# Editing a minibinder against a nitroreductase domain-containing protein

The target is a nitroreductase domain-containing protein from Dikarya.

Target sequence: MVRALSSIASVYNRTSRALLALTHRRPASPLHTPQLSASPLAPTTTQFRTTMSGSAAFFEAVKGRRTIYALSSESTIPDEKIQEIVSEAVKHAPSSFNSQSSRAVLLLGDEHKKLWDITLNVLKGIVPEDQFPATEGRIKGFAAGHGTVLFFEDENAVKDLQSKFALYADRFPQWSQHASGILQYIVWTALETEGLGASLQHYNPLITSQVQSTWDLPESWTLVAQLVFGKPVAPAGDKTFEPIEGVRFKTFGKQ

Starting binder sequence: GFDLAAAMNQLRLLLQAIAMYEEYKRTGRQLYSLFRGMSDEEAERVYESMIERAERLAREIEEAL

All structures and binding outcomes here are computed predictions, and none has been measured.

## M20->W

Q: What happens when M20, in the binder's first helix, becomes tryptophan?

A: M20->W reduces predicted binding. The methionine rests against target P205 and L206, whereas tryptophan reaches only P205. Binder A17 and Y32 find new contacts, but the hydrogen bonds from binder Q10 to the backbone of target G125 and from binder R53 to that of target I126 disappear. The bulky ring probably fits less well than a flexible chain. M20 stays.

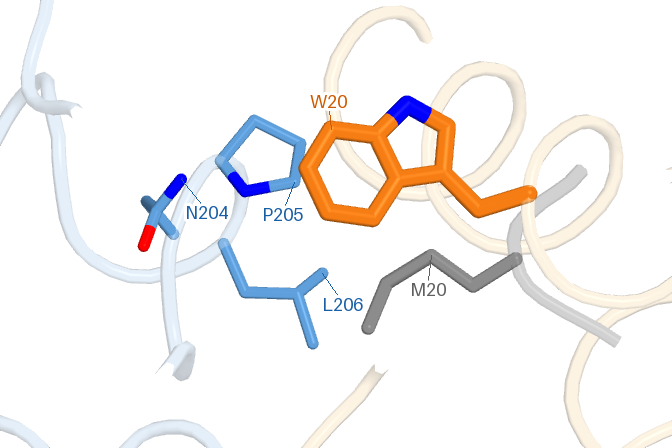
M20->W beside target N204, P205 and L206, with the old side chain in gray, the new one in orange and target residues in blue. Each close-up shows one of several predicted models, with close polar atoms joined by dashes; the text counts only contacts that most of the models share.

## M50->R

Q: How does arginine fare in place of M50, in the binder's second helix?

A: With M50->R, predicted affinity falls sharply. Arginine keeps the methionine's contact with target I126 and adds a hydrogen bond to its backbone. However, binder R53 loses its own bond to that backbone, and the backbone of binder R36 lets go of target R138. A long, charged side chain here may compete with nearby R53. The edit is dropped.

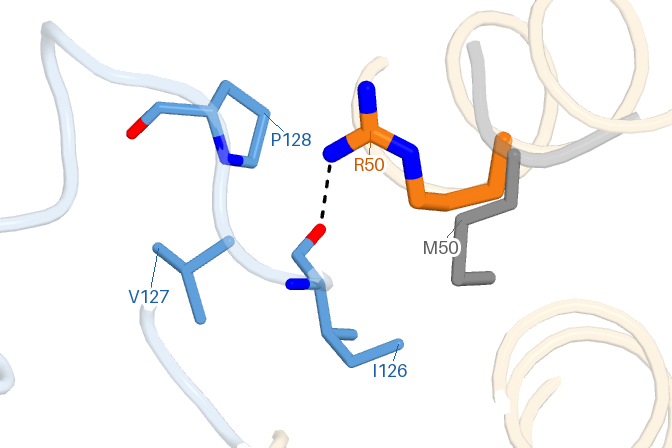
M50->R with target I126, V127 and P128.

## R36->E

Q: What does reversing the charge at position 36 in the binder's loop do?

A: R36->E is expected to enhance affinity. The arginine uses its backbone to hydrogen-bond to target R138, while the glutamate in this model bonds to target Y69 instead. A plausible reason for the gain is that the binder no longer holds a positive charge near the positive R138. This candidate becomes the best design so far.

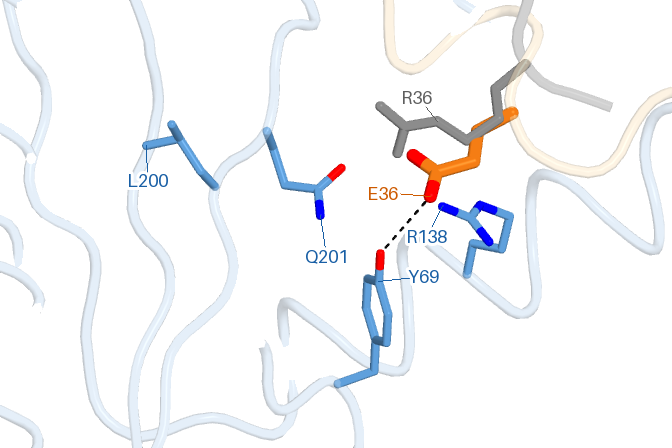
R36->E among target Y69, R138, L200 and Q201.

## E36->Y

Q: What if the binder's new E36 is exchanged for tyrosine?

A: E36->Y leaves predicted binding essentially unchanged. The hydrogen bond to target Y69 goes, and the tyrosine lies against target R138 while bonding to it through the binder backbone. Binder E42 also loses contact with target Q131. The bond to Y69 therefore looks replaceable, which fits the idea that removing the arginine is what matters. E36 is kept.

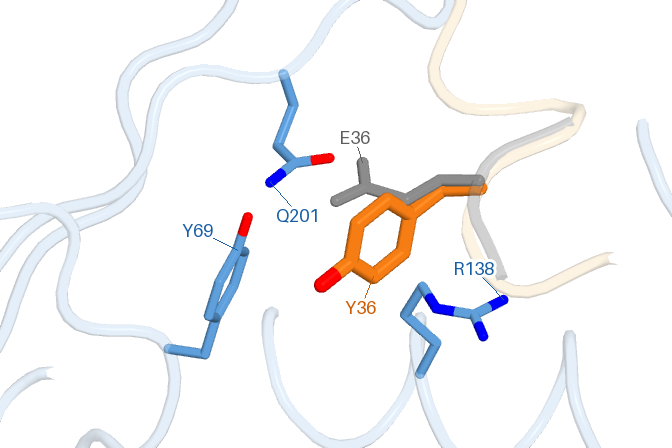
E36->Y near target Y69, R138 and Q201.

## Y24->E

Q: What is the effect of glutamate at position 24 in the binder's first helix?

A: Predicted affinity rises with Y24->E. Neither side chain makes a lasting contact with the target, and the only difference at the interface is that binder E42 trades its packing against target Q131 for a hydrogen bond from its own backbone. The contacts do not explain the gain, which may be indirect. The best design so far now carries R36->E + Y24->E.

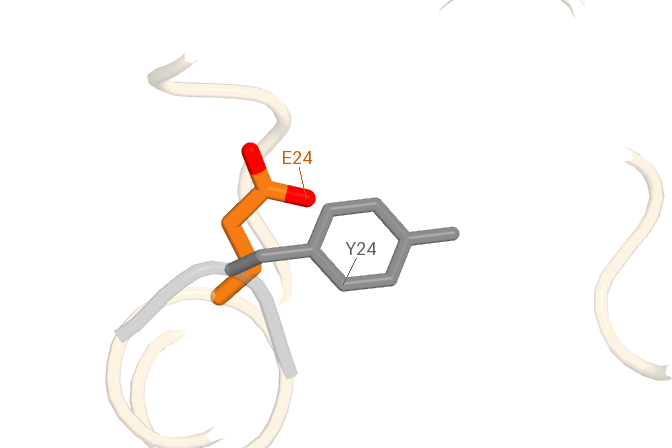
Y24->E, with no target residue close enough to be drawn.

## Q16->V

Q: How does valine compare with Q16 in the binder's first helix?

A: Q16->V is predicted to be harmless, though it brings no benefit. Glutamine touches target P205, and valine touches both P205 and L206. A nonpolar side chain is a reasonable match for proline and leucine, but the added contact seems to count for little. The binder keeps Q16.

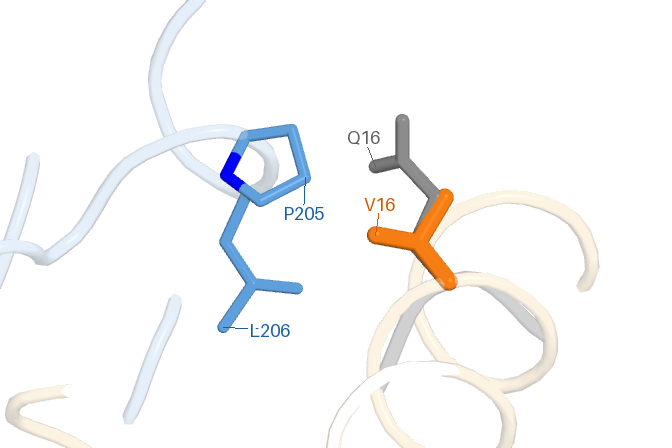
Q16->V next to target P205 and L206.

## S33->K

Q: What follows from putting lysine at position 33 in the binder's loop?

A: The modelled interface deteriorates badly with S33->K. Serine nestles against target H202 and Y203, hydrogen-bonds to target Q201, and bonds to the H202 backbone through both its own backbone and its side chain. Lysine retains the packing and the Q201 bond but loses the bonds to H202. Binder E36 also releases target Y69 and R138, and binder R12 releases target S209. The small serine probably lets the two backbones approach in a way that lysine cannot. S33 stays.

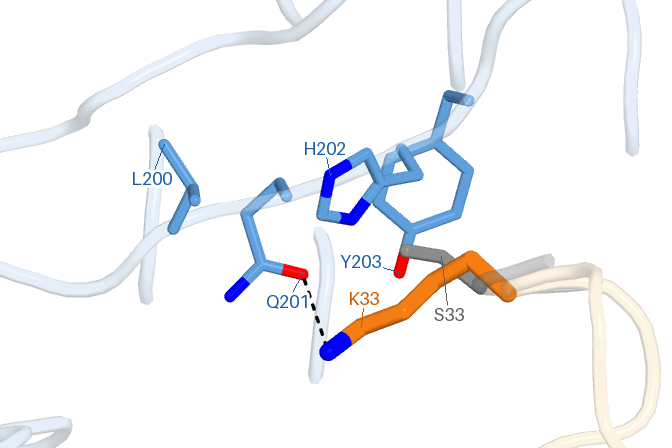
S33->K alongside target L200, Q201, H202 and Y203.

## Q16->M

Q: What does methionine do at binder position 16?

A: Predicted binding is about the same after Q16->M. Like valine, methionine extends the glutamine's contact with target P205 to include L206. Polar, branched and long nonpolar side chains all perform alike, suggesting that this position is not very selective. The edit is not carried forward.

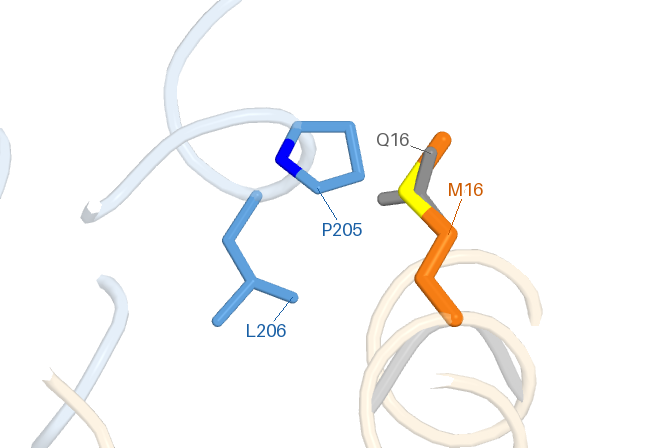
Q16->M with target P205 and L206.

## V46->L

Q: What happens when V46, in the binder's second helix, grows to leucine?

A: V46->L makes no clear difference to predicted affinity. Valine sits against target P128, and the longer leucine keeps that contact while also reaching target I126. There appears to be room for the extra carbon, but little reward for filling it. V46 remains.

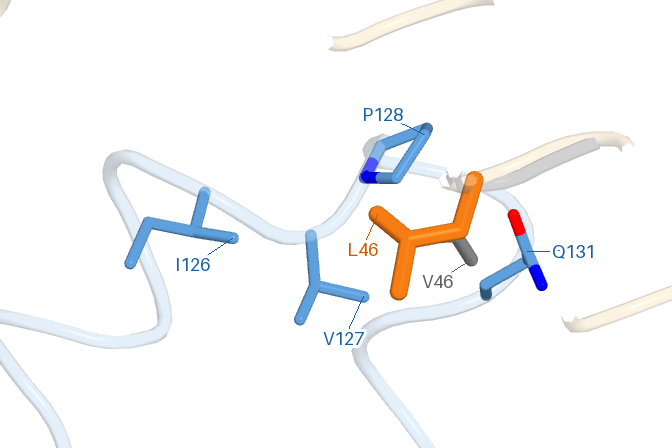
V46->L near target I126, V127, P128 and Q131.

## R53->Y

Q: How does the design respond to tyrosine in place of R53, in the binder's second helix?

A: R53->Y is predicted to be very harmful. Arginine donates a hydrogen bond to the backbone of target G125, whereas tyrosine only grazes target I126. The first helix is affected too: binder Q10 loses its bond to G125, binder L13 leaves target V122 and meets P205, binder L14 meets target L206, and binder N9 replaces R12 as the partner of target S209. A rigid ring likely cannot reach the backbone as a long, flexible donor does. R53 is retained.

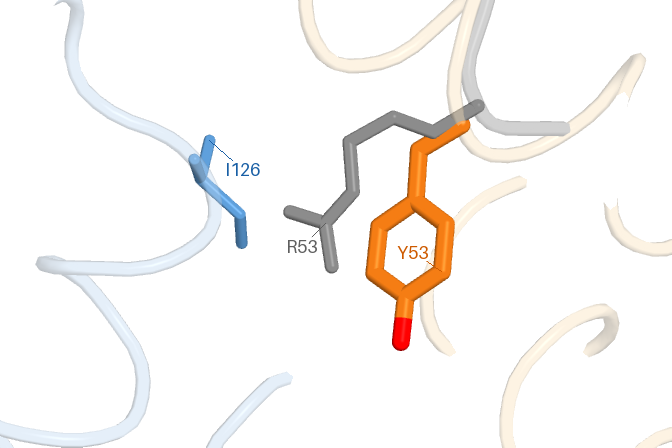
R53->Y beside target I126, with the old binder laid onto the new pose.

## M50->A

Q: What comes of trimming binder M50 to alanine?

A: M50->A improves predicted binding. The methionine's contact with target I126 is lost, alanine makes no consistent contact of its own, and binder R12 gives up its hydrogen bond to target S209. In exchange, binder R45 forms a salt bridge with target D130 and a hydrogen bond to target Q131, and binder E42 settles against Q131.

A small side chain may let the second helix seat itself better along this stretch of the target, which would also fit the poor result with arginine. The best design so far becomes R36->E + Y24->E + M50->A.

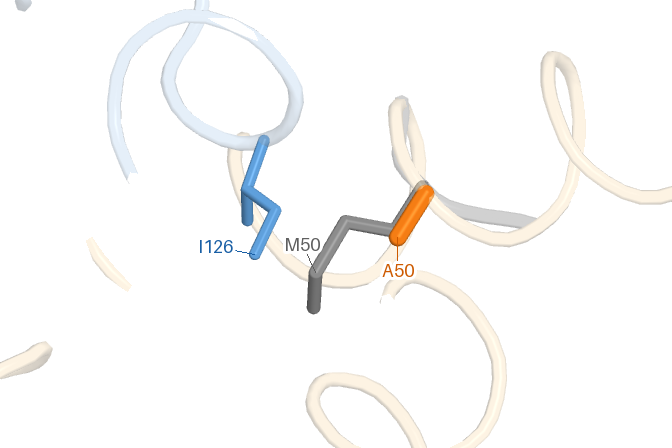
M50->A next to target I126.

## E55->D

Q: What if E55, in the binder's second helix, is shortened to aspartate?

A: Predicted affinity holds roughly steady with E55->D. Glutamate leans on target I8, while the shorter aspartate has no stable target contact. The binder's pose shifts, and binder M8 comes away from target Y12, T15 and S16. The contacts do not explain why these losses cost so little. E55 is kept.

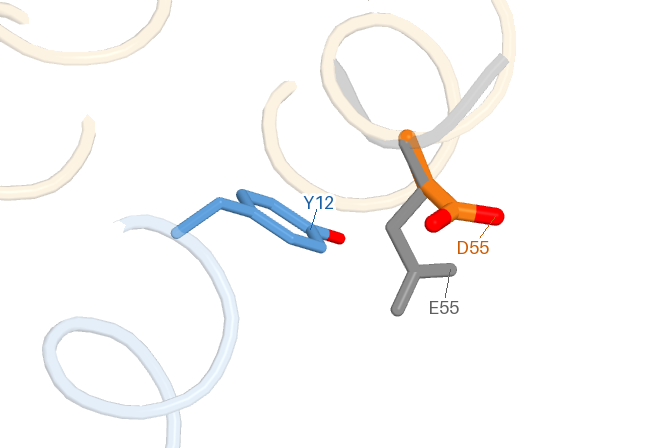
E55->D and target Y12, with the old binder superimposed on the new pose.

## E55->M

Q: How does methionine fare at the same binder position?

A: E55->M is expected to leave affinity much as it is. Methionine touches target I8 just as glutamate does. Although it is the more natural partner for an isoleucine, neither charge nor hydrophobicity seems decisive here. The best design so far stands.

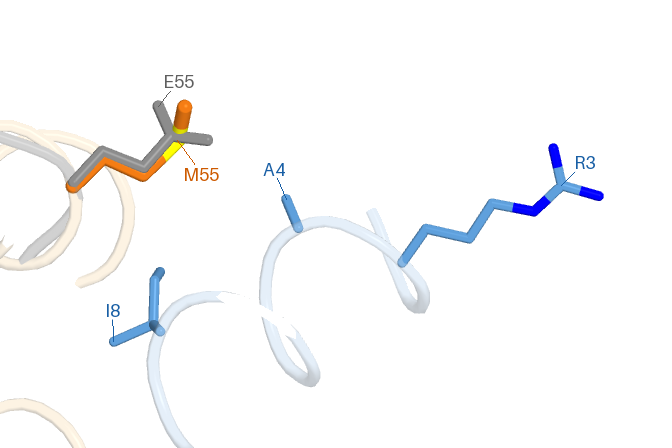
E55->M near target R3, A4 and I8.

## E36->L

Q: What does leucine do in place of E36 in the binder's loop?

A: E36->L is predicted to be neutral. Leucine cannot make the glutamate's hydrogen bond to target Y69, but it preserves the bond from its backbone to target R138 and rests against that residue. Binder L34 also gains contact with target L206. Since leucine and tyrosine each match glutamate, avoiding a positive charge seems more important than supplying a negative one. E36 stays.

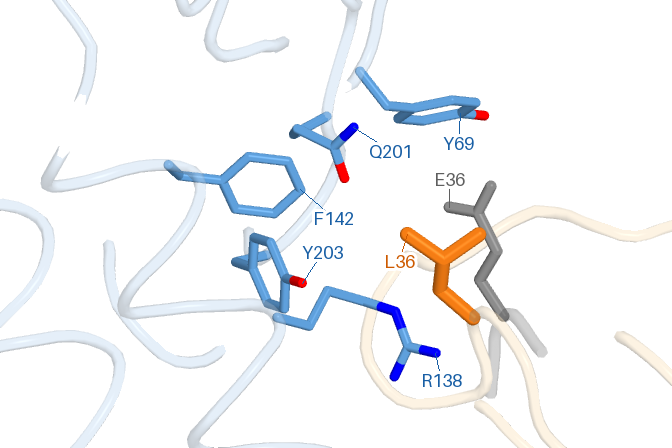
E36->L among target Y69, R138, F142, Q201 and Y203.

## S49->A

Q: What happens when S49, in the binder's second helix, loses its hydroxyl?

A: Predicted binding is effectively unchanged by S49->A. Serine only brushes target I126 and P128, and alanine keeps just a faint contact with P128. The hydroxyl has no hydrogen bond to the target to lose, which probably accounts for the result. The edit is not adopted.

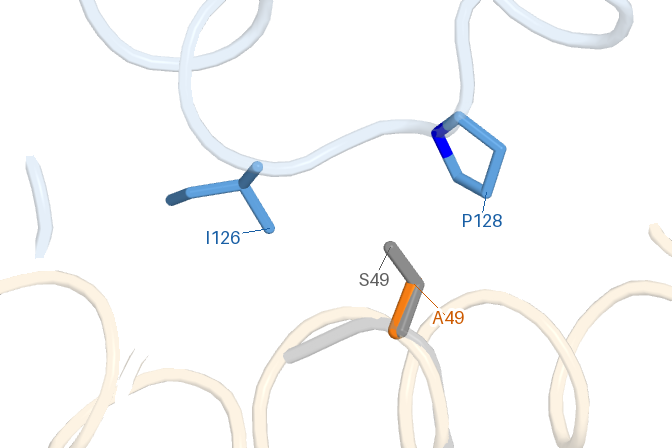
S49->A with target I126 and P128.

## E52->D

Q: How does aspartate compare with E52 in the binder's second helix?

A: With E52->D, the modelled interface is about as good as before. Neither residue stays in contact with the target, and the negative charge is preserved, so the target presumably meets much the same surface. The binder retains E52.

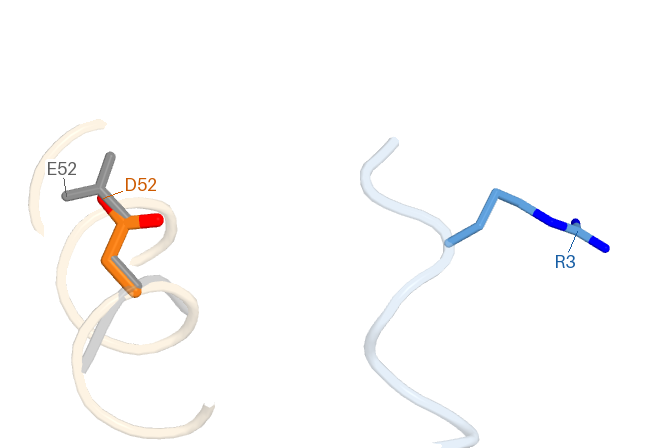
E52->D and target R3.

## I51->P

Q: What is the effect of proline at position 51 in the binder's second helix?

A: I51->P is expected to reduce affinity greatly. Isoleucine makes a hydrophobic contact with target L5, while proline meets target M1 instead. Binder R12 regains its bond to target S209 and binder R53 comes against target I126, but these do not compensate. Proline lacks the backbone NH needed for helical hydrogen bonding, so it may distort the helix as well as giving up L5. This candidate cannot separate the two effects. I51 stays.

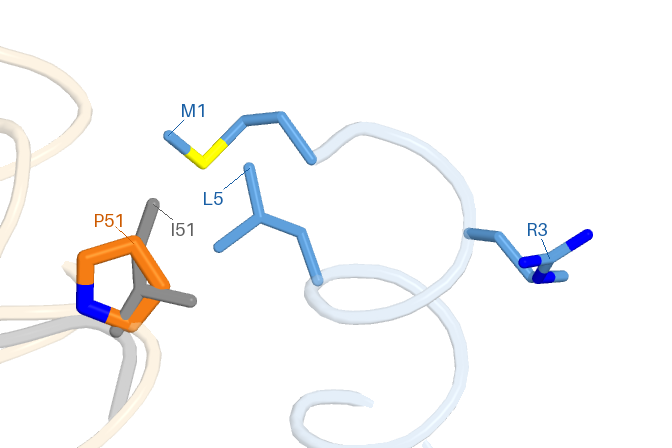
I51->P near target M1, R3 and L5.

## R53->K

Q: What happens when binder R53 becomes lysine?

A: R53->K leaves predicted affinity about level. In the best design so far, arginine hydrogen-bonds to the backbones of target G125 and I126. Lysine keeps the G125 bond, and binder A58 gains a contact with target I8. Set beside the tyrosine result, this suggests that the position needs a long, positive donor able to reach G125, while the I126 bond is dispensable. R53 is kept.

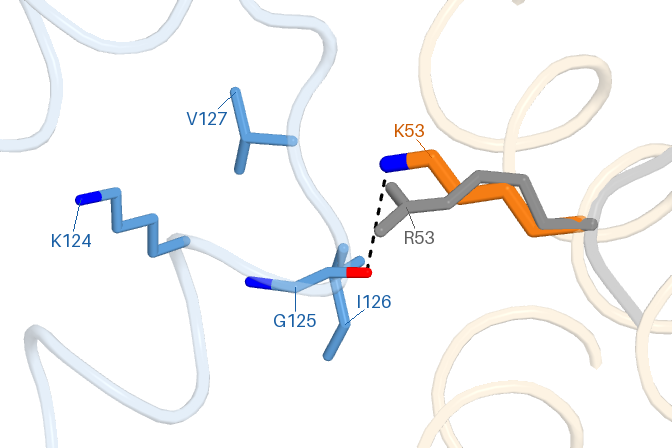
R53->K alongside target K124, G125, I126 and V127.

## R36->E + Y24->E + M50->A

The best design overall carries R36->E + Y24->E + M50->A. Its predicted binding is greatly improved over the starting design, and its interface is modelled with confidence.

Final binder sequence: GFDLAAAMNQLRLLLQAIAMYEEEKRTGRQLYSLFEGMSDEEAERVYESAIERAERLAREIEEAL

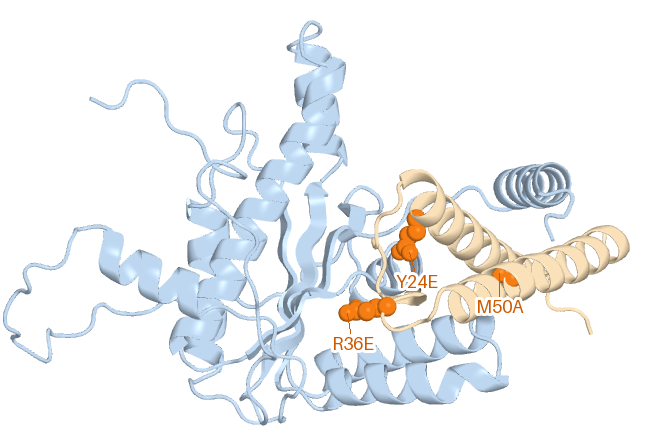
The whole final complex, with the target in pale blue, the binder in pale orange and the side chains changed by R36->E + Y24->E + M50->A as orange spheres.

## What this target wants from a binder

The predictions favor a binder that hydrogen-bonds to the target's backbone in two regions. At target H202, they favor the small, polar S33 in the binder's loop. At target G125, they favor a long, positive donor at binder position 53, either arginine or lysine, accompanied by binder Q10.

Nonpolar contacts appear to support these bonds, with the flexible binder M20 against target P205 and L206, and binder I51 against target L5. Binder M8, L13 and L15 also lie against the target in the final model, though no edit tests them.

Alanine is favored at binder position 50, where it comes with new bonds from binder R45 to target D130 and Q131. Binder position 36, near target R138, does about equally well with glutamate, tyrosine or leucine. Glutamate is preferred to tyrosine at binder position 24, for reasons the contacts leave open. Binder positions 16, 46, 49, 52 and 55 tolerate the edits tried, and an extra nonpolar contact at 16 or 46 does not raise predicted affinity.

In the binder, the predictions argue against tryptophan at 20 and arginine at 36, and most strongly against lysine at 33, arginine at 50, proline at 51 and tyrosine at 53.